# An antibody Fv against a Bacillus ArsR-type protein

The target was an HTH arsR-type domain-containing protein from Bacillus.

Target sequence: MKNAFYTNPKELERVAEVVRALAHPVRLQIVRQIIKNNSLNVSELQRYLAIPQPTVSQYLGKLKLHKVVACERKGLEVFYRVDDEKVKQTLKILIG

Starting Fv, numbered sequentially along each chain: VH: QVQLVQSGAEVKKPGASVKVSCKGSGYTFTNHFMHWVRQAPGQRLEWIGEIQPRFGDTKYNQKFKGRVTLTVDISASTAYMELSSLRSEDTAVYYCARYNITLPALDIWGQGTLVTVSS VL: DVVMTQSPLSLPVTPGEPASISCRSSQSLLTNGVYNELNWYLQKPGQSPQLLIYGVSNRFSGVPDRFSGSGSGTDFTLKISRVEAEDVGVYYCMQDLPLPWTFGQGTKVEIK

A model of the two together, with the target as the first chain:
Amino acid sequence: MKNAFYTNPKELERVAEVVRALAHPVRLQIVRQIIKNNSLNVSELQRYLAIPQPTVSQYLGKLKLHKVVACERKGLEVFYRVDDEKVKQTLKILIG
Amino acid sequence: QVQLVQSGAEVKKPGASVKVSCKGSGYTFTNHFMHWVRQAPGQRLEWIGEIQPRFGDTKYNQKFKGRVTLTVDISASTAYMELSSLRSEDTAVYYCARYNITLPALDIWGQGTLVTVSS
Amino acid sequence: DVVMTQSPLSLPVTPGEPASISCRSSQSLLTNGVYNELNWYLQKPGQSPQLLIYGVSNRFSGVPDRFSGSGSGTDFTLKISRVEAEDVGVYYCMQDLPLPWTFGQGTKVEIK
């Protein structure tokens, strides 16, 4: 008897988590700004969006948890990017 | 009615300084970068720099670094551009423009301030 | 600095006829395969610049639909399907990707 729970369609669950992570006006704007600028760190996002740095960090943490954004450390800075092509196209289609 | 209203024309001698003001109304002043752009007679538009009013951080075109200072007075919803060590080549119309992050683009421009540098 | 090159620099048109303005950037303005940071402005005689098109093809509020933008990467076009007398002025393309932000030379559109 195989454990069918391990063969369930995890792709739908992954997509649902991505959609939930994007379902916030500020998180949508963060993702859009990262896409438009190739990559951004927290201080750049704070300046663009005119919101406090702890708030930006909290939203980036949620986006990273759900793999909407990825990050890379460059020296003392952490830069965020969007690797998922479907996320990029979704933002372009829904917002422009 | 988003509007940017600039101070009046200035005539200056070489070596002097000029400070141009730009008052914003009809929007939350601290939510948007203010940019400055100039246009010498018959020339293309030239970007000078930007300031984020809430945090006061600036970036400048290296062409003007050391001579330009951007500041704000949040309580007056007013941005300022000061250009020092004026030369005849600085004769231009100076514009402020708001960067609307929701587009994004420079969507609203001031009426311009003519600065004439002559001896 | 990114050099923006417009063609033509002077464009006399007959009212009701189409006009087309080309803009080329010295480096690609395409980010993440989806966004191009290219805008168009109109400066009417004696006025400040006004935004027409942002992000290549998005018309700013109040801009008539006879204005359209297209292009990607390094090559961009502004089209006016039927030029009207109020459309005279200098048109600038502008890139807002790397600092310093840079403008084209301008294309003067005038009624002949």

All structures and effects on binding described here were computed, not measured.

## The VH loops at target Lys36, Arg47 and Tyr48

Round 1 changed VH proline 104 to aspartate. The proline, in CDR-H3, rested against target Lys36. The swap was predicted to be harmless but brought no gain, and the starting design was kept. Asp104 formed salt bridges with target Arg32 and Lys36 and a hydrogen bond to target Gln33. Elsewhere, VH Ile101 gained a hydrogen bond while VH Leu103 and VL Tyr35 lost theirs, so gains and losses may have cancelled.

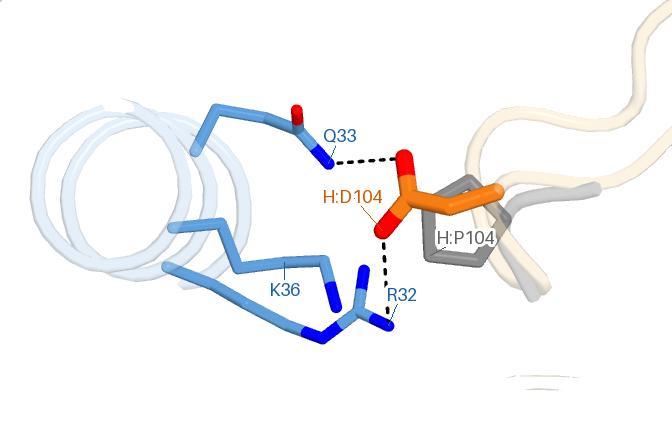
VH proline 104 (gray) to aspartate (orange), with target Arg32, Gln33 and Lys36 in blue. Only one of the repeated predictions is pictured each time, with dashes for its possible hydrogen bonds; the text goes by what most predictions agree on, which may be fewer bonds.

Round 2 changed VH phenylalanine 33 to valine in CDR-H1, where the ring lay against target Arg47 and Tyr48. The variant was predicted to bind far worse and was dropped. It could not be placed reliably on the target. Valine is hydrophobic, but its short, β-branched side chain probably could not reach the surface that the ring had covered.

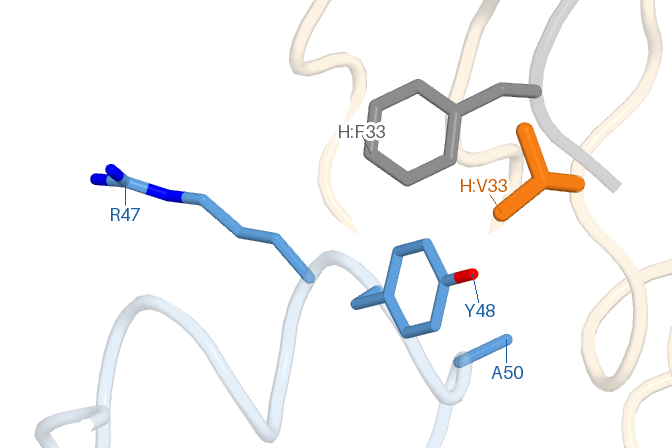
VH phenylalanine 33 to valine, beside target Arg47, Tyr48 and Ala50.

## Either side of target Lys36

In round 3 the swap was VL glutamate 37 to asparagine. This CDR-L1 glutamate lay against target Lys36 and formed a salt bridge with it. The change was predicted to be very helpful, and the variant became the best design so far. Asn37 stayed against the lysine and hydrogen-bonded to it, while VL Asp96 took over the salt bridge. Further away, VH Glu50 paired with target Arg47. A neutral amide may have let the lysine engage Asp96 without crowding acidic groups around it.

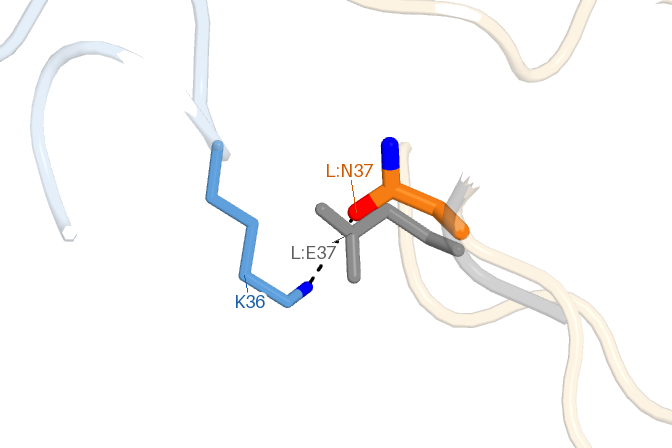
VL glutamate 37 to asparagine, beside target Lys36.

Round 4, with VL Asn37 now in place, changed VH proline 104 to glutamate. The proline still touched target Lys36. This swap was predicted to be very harmful and was not kept. No dependable model of the complex emerged. Glutamate may have been too long for a space that had accepted aspartate, or its charge may have disturbed the new arrangement around the lysine. Because the two acids were tried in different backgrounds, these explanations could not be separated.

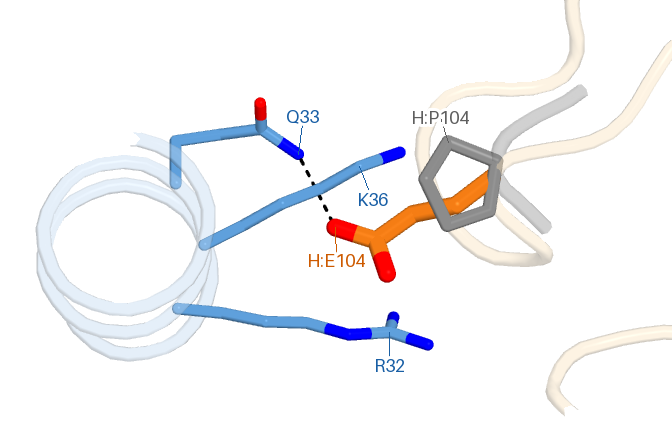
VH proline 104 to glutamate, with target Arg32, Gln33 and Lys36.

## The flanks formed by CDR-H2 and CDR-L1

Round 5 changed VH phenylalanine 55 to tyrosine, at a CDR-H2 position in contact with target Gln46, Arg47 and Ala50. Predicted binding was about the same, so phenylalanine stayed. Tyr55 still met Gln46 and Arg47, no longer leaned on Ala50, and hydrogen-bonded to the backbone of target Ile51. Either ring seemed adequate, perhaps because the new bond only repaid the cost of taking the hydroxyl out of water.

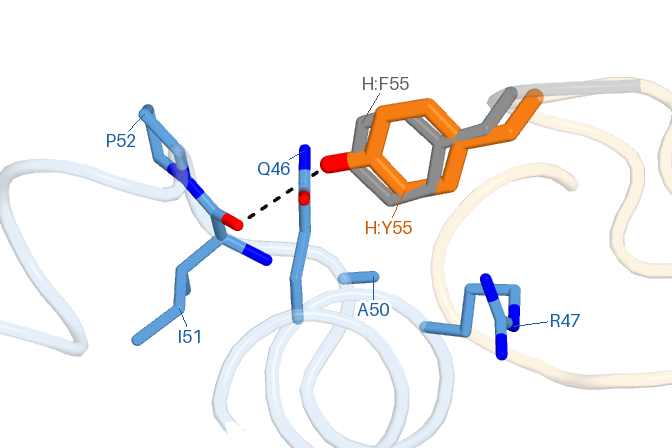
VH phenylalanine 55 to tyrosine, among target Gln46, Arg47, Ala50, Ile51 and Pro52.

Round 6 took VL valine 34 to glutamate. In CDR-L1, the valine sat against target Lys88 and Lys92. The resulting Fv was predicted to bind far worse than the best design so far and was set aside. Its position on the target was uncertain, leaving no contacts to inspect. A lysine carries its charge at the end of a hydrocarbon stem, and valine may have suited those stems better than a carboxylate could.

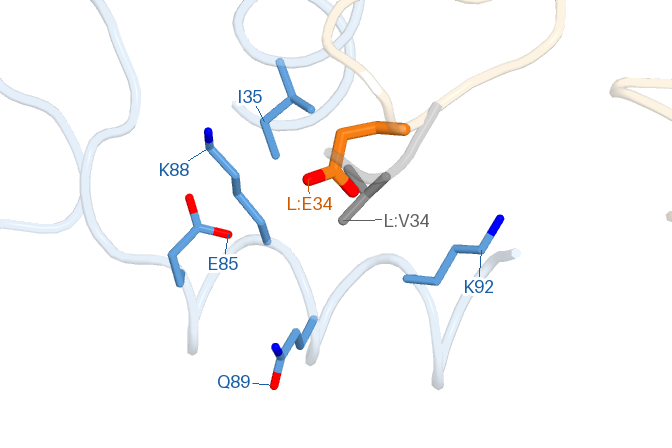
VL valine 34 to glutamate, near target Ile35, Glu85, Lys88, Gln89 and Lys92.

## Around target Lys36 and Ala50

Round 7 changed VL asparagine 37 to aspartate, replacing the amide that touched and hydrogen-bonded to target Lys36. The swap was predicted to be harmful, and Asn37 was retained. Asp37 made a salt bridge with the lysine, but VL Thr31 lost its hydrogen bond to that residue's backbone, and VH contacts with target Arg47 and Ala50 thinned. Aspartate and asparagine are nearly the same size, so charge was the likely cause, in keeping with the poor showing of glutamate here.

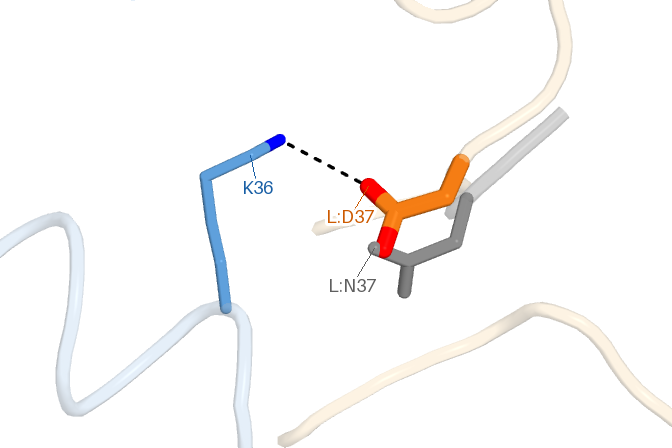
VL asparagine 37 to aspartate, next to target Lys36.

In round 8, the swap was VH asparagine 31 to lysine, at a CDR-H1 position that only grazed target Ala50. It was predicted to be harmless, with no benefit to carry forward. The lysine made equally little contact, which suggested that this position lay at the rim of the interface.

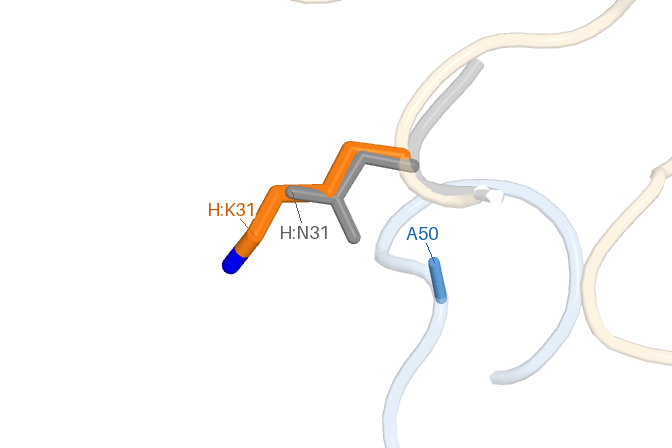
VH asparagine 31 to lysine, near target Ala50.

Round 9 changed VL aspartate 96 to valine. From CDR-L3, the aspartate held target Lys36 through a salt bridge and a hydrogen bond from its own backbone. Binding was predicted to be far worse, and the aspartate stayed. The variant had no trustworthy bound arrangement. With position 37 now neutral, the swap probably deprived the lysine of its charge partner and left a nonpolar group beside its amino tip.

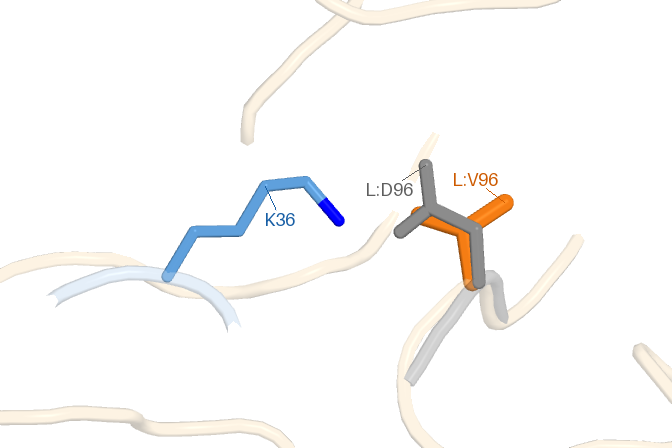
VL aspartate 96 to valine, laid onto the earlier design's pose beside target Lys36.

## CDR-H3 and CDR-H1 between target Arg32 and Tyr48

Round 10 changed VH leucine 103 to tyrosine. This CDR-H3 residue used its backbone to hydrogen-bond to target Arg32. The variant was predicted to bind better and became the best design so far. Tyr103 kept the same bond and added no contact, while VL Asn37 lost its packing against target Lys36. The contacts did not explain the gain.

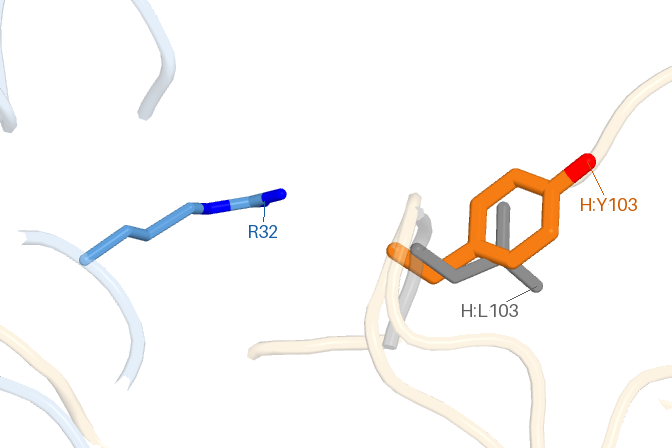
VH leucine 103 to tyrosine, with target Arg32.

Round 11 started from the design carrying VL Asn37 and VH Tyr103 and changed VH phenylalanine 33 to leucine. The ring still lay on target Arg47 and Tyr48. Predicted to be helpful, this swap was carried forward. Leu33 covered the same residues, and new hydrogen bonds linked VH Tyr99 to target Gln33 and VL Asn37 to the backbone of target Lys36. VH Phe55 traded contact with target Arg47 for Ile51, and VH Ile101 lost a backbone hydrogen bond to target Gln29. Leucine plausibly had the reach that valine lacked while leaving its neighbors more room than phenylalanine did.

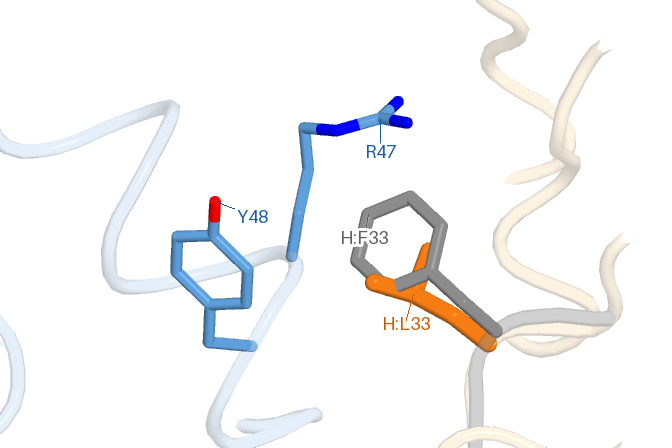
VH phenylalanine 33 to leucine, beside target Arg47 and Tyr48.

Round 12 took VH leucine 33 to histidine, at the same contact with target Arg47 and Tyr48. The variant was predicted to bind far worse, so leucine remained. His33 touched both residues, but the hydrogen bonds that VH Tyr99 and VL Asn37 had just gained disappeared. Reach alone was apparently not enough: a polar ring may have been costly to bury where a hydrocarbon fitted well.

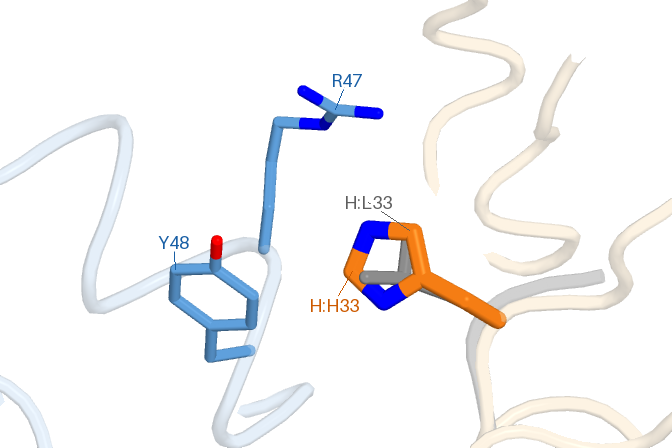
VH leucine 33 to histidine, beside target Arg47 and Tyr48.

Round 13 changed VH isoleucine 101 to valine. The isoleucine, in CDR-H3, nestled among target Gln29, Gln33, Tyr48 and Leu49, with its backbone hydrogen-bonded to target Arg32. The swap was predicted to make little difference and was not adopted. Val101 kept the backbone bond and the contacts with Gln33 and Leu49 but fell short of Gln29 and Tyr48. Those outer contacts seemed to contribute little.

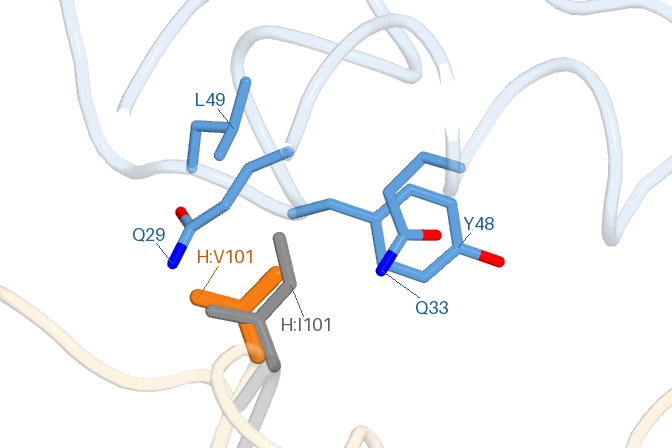
VH isoleucine 101 to valine, among target Gln29, Gln33, Tyr48 and Leu49.

## CDR-L1 between target Ile35 and Lys88

In round 14 the swap was VL asparagine 32 to tryptophan. The asparagine fitted against target Ile35 and Lys88, hydrogen-bonding to the lysine and to the backbone of the isoleucine. The change was predicted to be very harmful and was rejected. Trp32 touched both residues, extended to target Asn38 and Arg81, and bonded to the backbone of Asn38, but the original hydrogen bonds were gone. Broader contact apparently could not replace a small, well-placed amide.

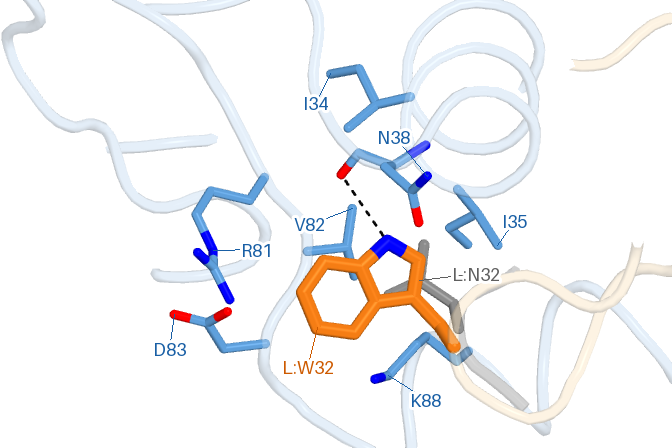
VL asparagine 32 to tryptophan, with target residues including Ile35, Asn38, Arg81 and Lys88.

## The VH loops near target Leu49 and Ala50

Round 15 changed VH isoleucine 101 to leucine, again in the hollow lined by target Gln29, Gln33, Tyr48 and Leu49. The variant was predicted to bind about as well as the best design so far, which kept its isoleucine. Leu101 met all the same residues and preserved the backbone bond to target Arg32, although VH Tyr99 lost its hydrogen bond to target Gln33. Together with the valine result, this suggested that the exact shape of the aliphatic side chain mattered little. It also argued against blaming round 12 on the Tyr99 bond alone.

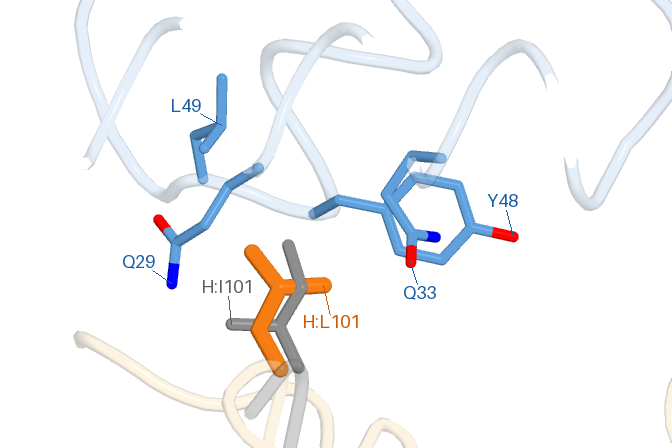
VH isoleucine 101 to leucine, among target Gln29, Gln33, Tyr48 and Leu49.

Round 16 changed VH threonine 30 to glutamine in CDR-H1, where the threonine just brushed target Ala50. The swap was predicted to be harmless but no improvement, and threonine was kept. Gln30 likewise made only glancing contact, probably lying too far out to matter.

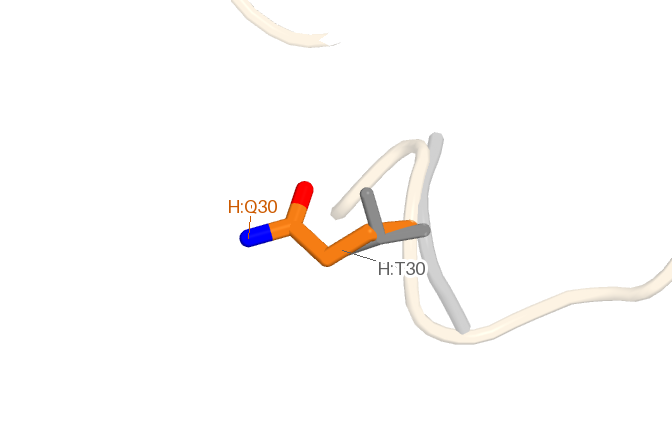
VH threonine 30 to glutamate, with no target residue close enough to be drawn.

## The interface as a whole

The best design overall came from round 11 and was predicted to bind far better than the start. It combined VL glutamate 37 to asparagine, VH leucine 103 to tyrosine and VH phenylalanine 33 to leucine.

Final Fv: VH: QVQLVQSGAEVKKPGASVKVSCKGSGYTFTNHLMHWVRQAPGQRLEWIGEIQPRFGDTKYNQKFKGRVTLTVDISASTAYMELSSLRSEDTAVYYCARYNITYPALDIWGQGTLVTVSS VL: DVVMTQSPLSLPVTPGEPASISCRSSQSLLTNGVYNNLNWYLQKPGQSPQLLIYGVSNRFSGVPDRFSGSGSGTDFTLKISRVEAEDVGVYYCMQDLPLPWTFGQGTKVEIK

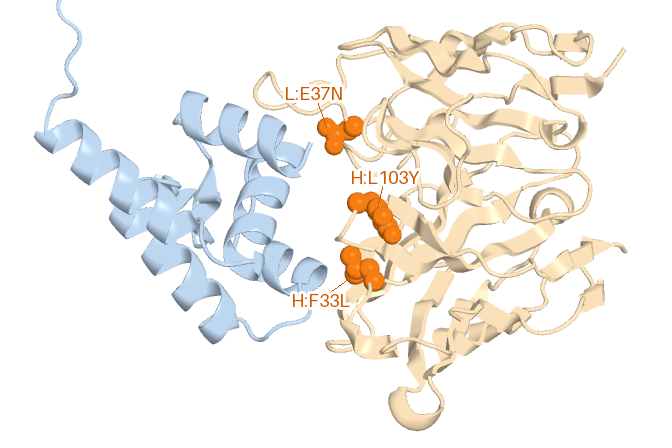
The final complex, with the target in pale blue, the binder in pale orange and the side chains that differ from the start as orange spheres.

Around target Lys36, the predictions favored an acid at VL 96 supported by a neutral amide at VL 37. Beside target Ile35, Lys88 and Lys92, they favored compact side chains, with asparagine hydrogen-bonding at VL 32 and valine providing nonpolar contact at VL 34.

Against target Arg47 and Tyr48, the preferred residue at VH 33 was a medium-sized hydrophobic one, leucine, while VH Glu50 and Asp57, which were never varied, paired with the arginine. CDR-H3 held target Arg32 through its backbone, accepted isoleucine, valine or leucine at VH 101, and did better with tyrosine than leucine at VH 103 for reasons that remained unclear. Phenylalanine and tyrosine served equally at VH 55, and the swaps at VH 30 and 31 offered nothing.

The predictions argued against valine or histidine at VH 33, a bulky ring at VL 32 and loss of the acid at VL 96. They also argued against adding acids merely because the target surface was rich in lysine and arginine: an acid at VL 34, VL 37 or VH 104 was at best harmless to predicted binding, and more often harmful.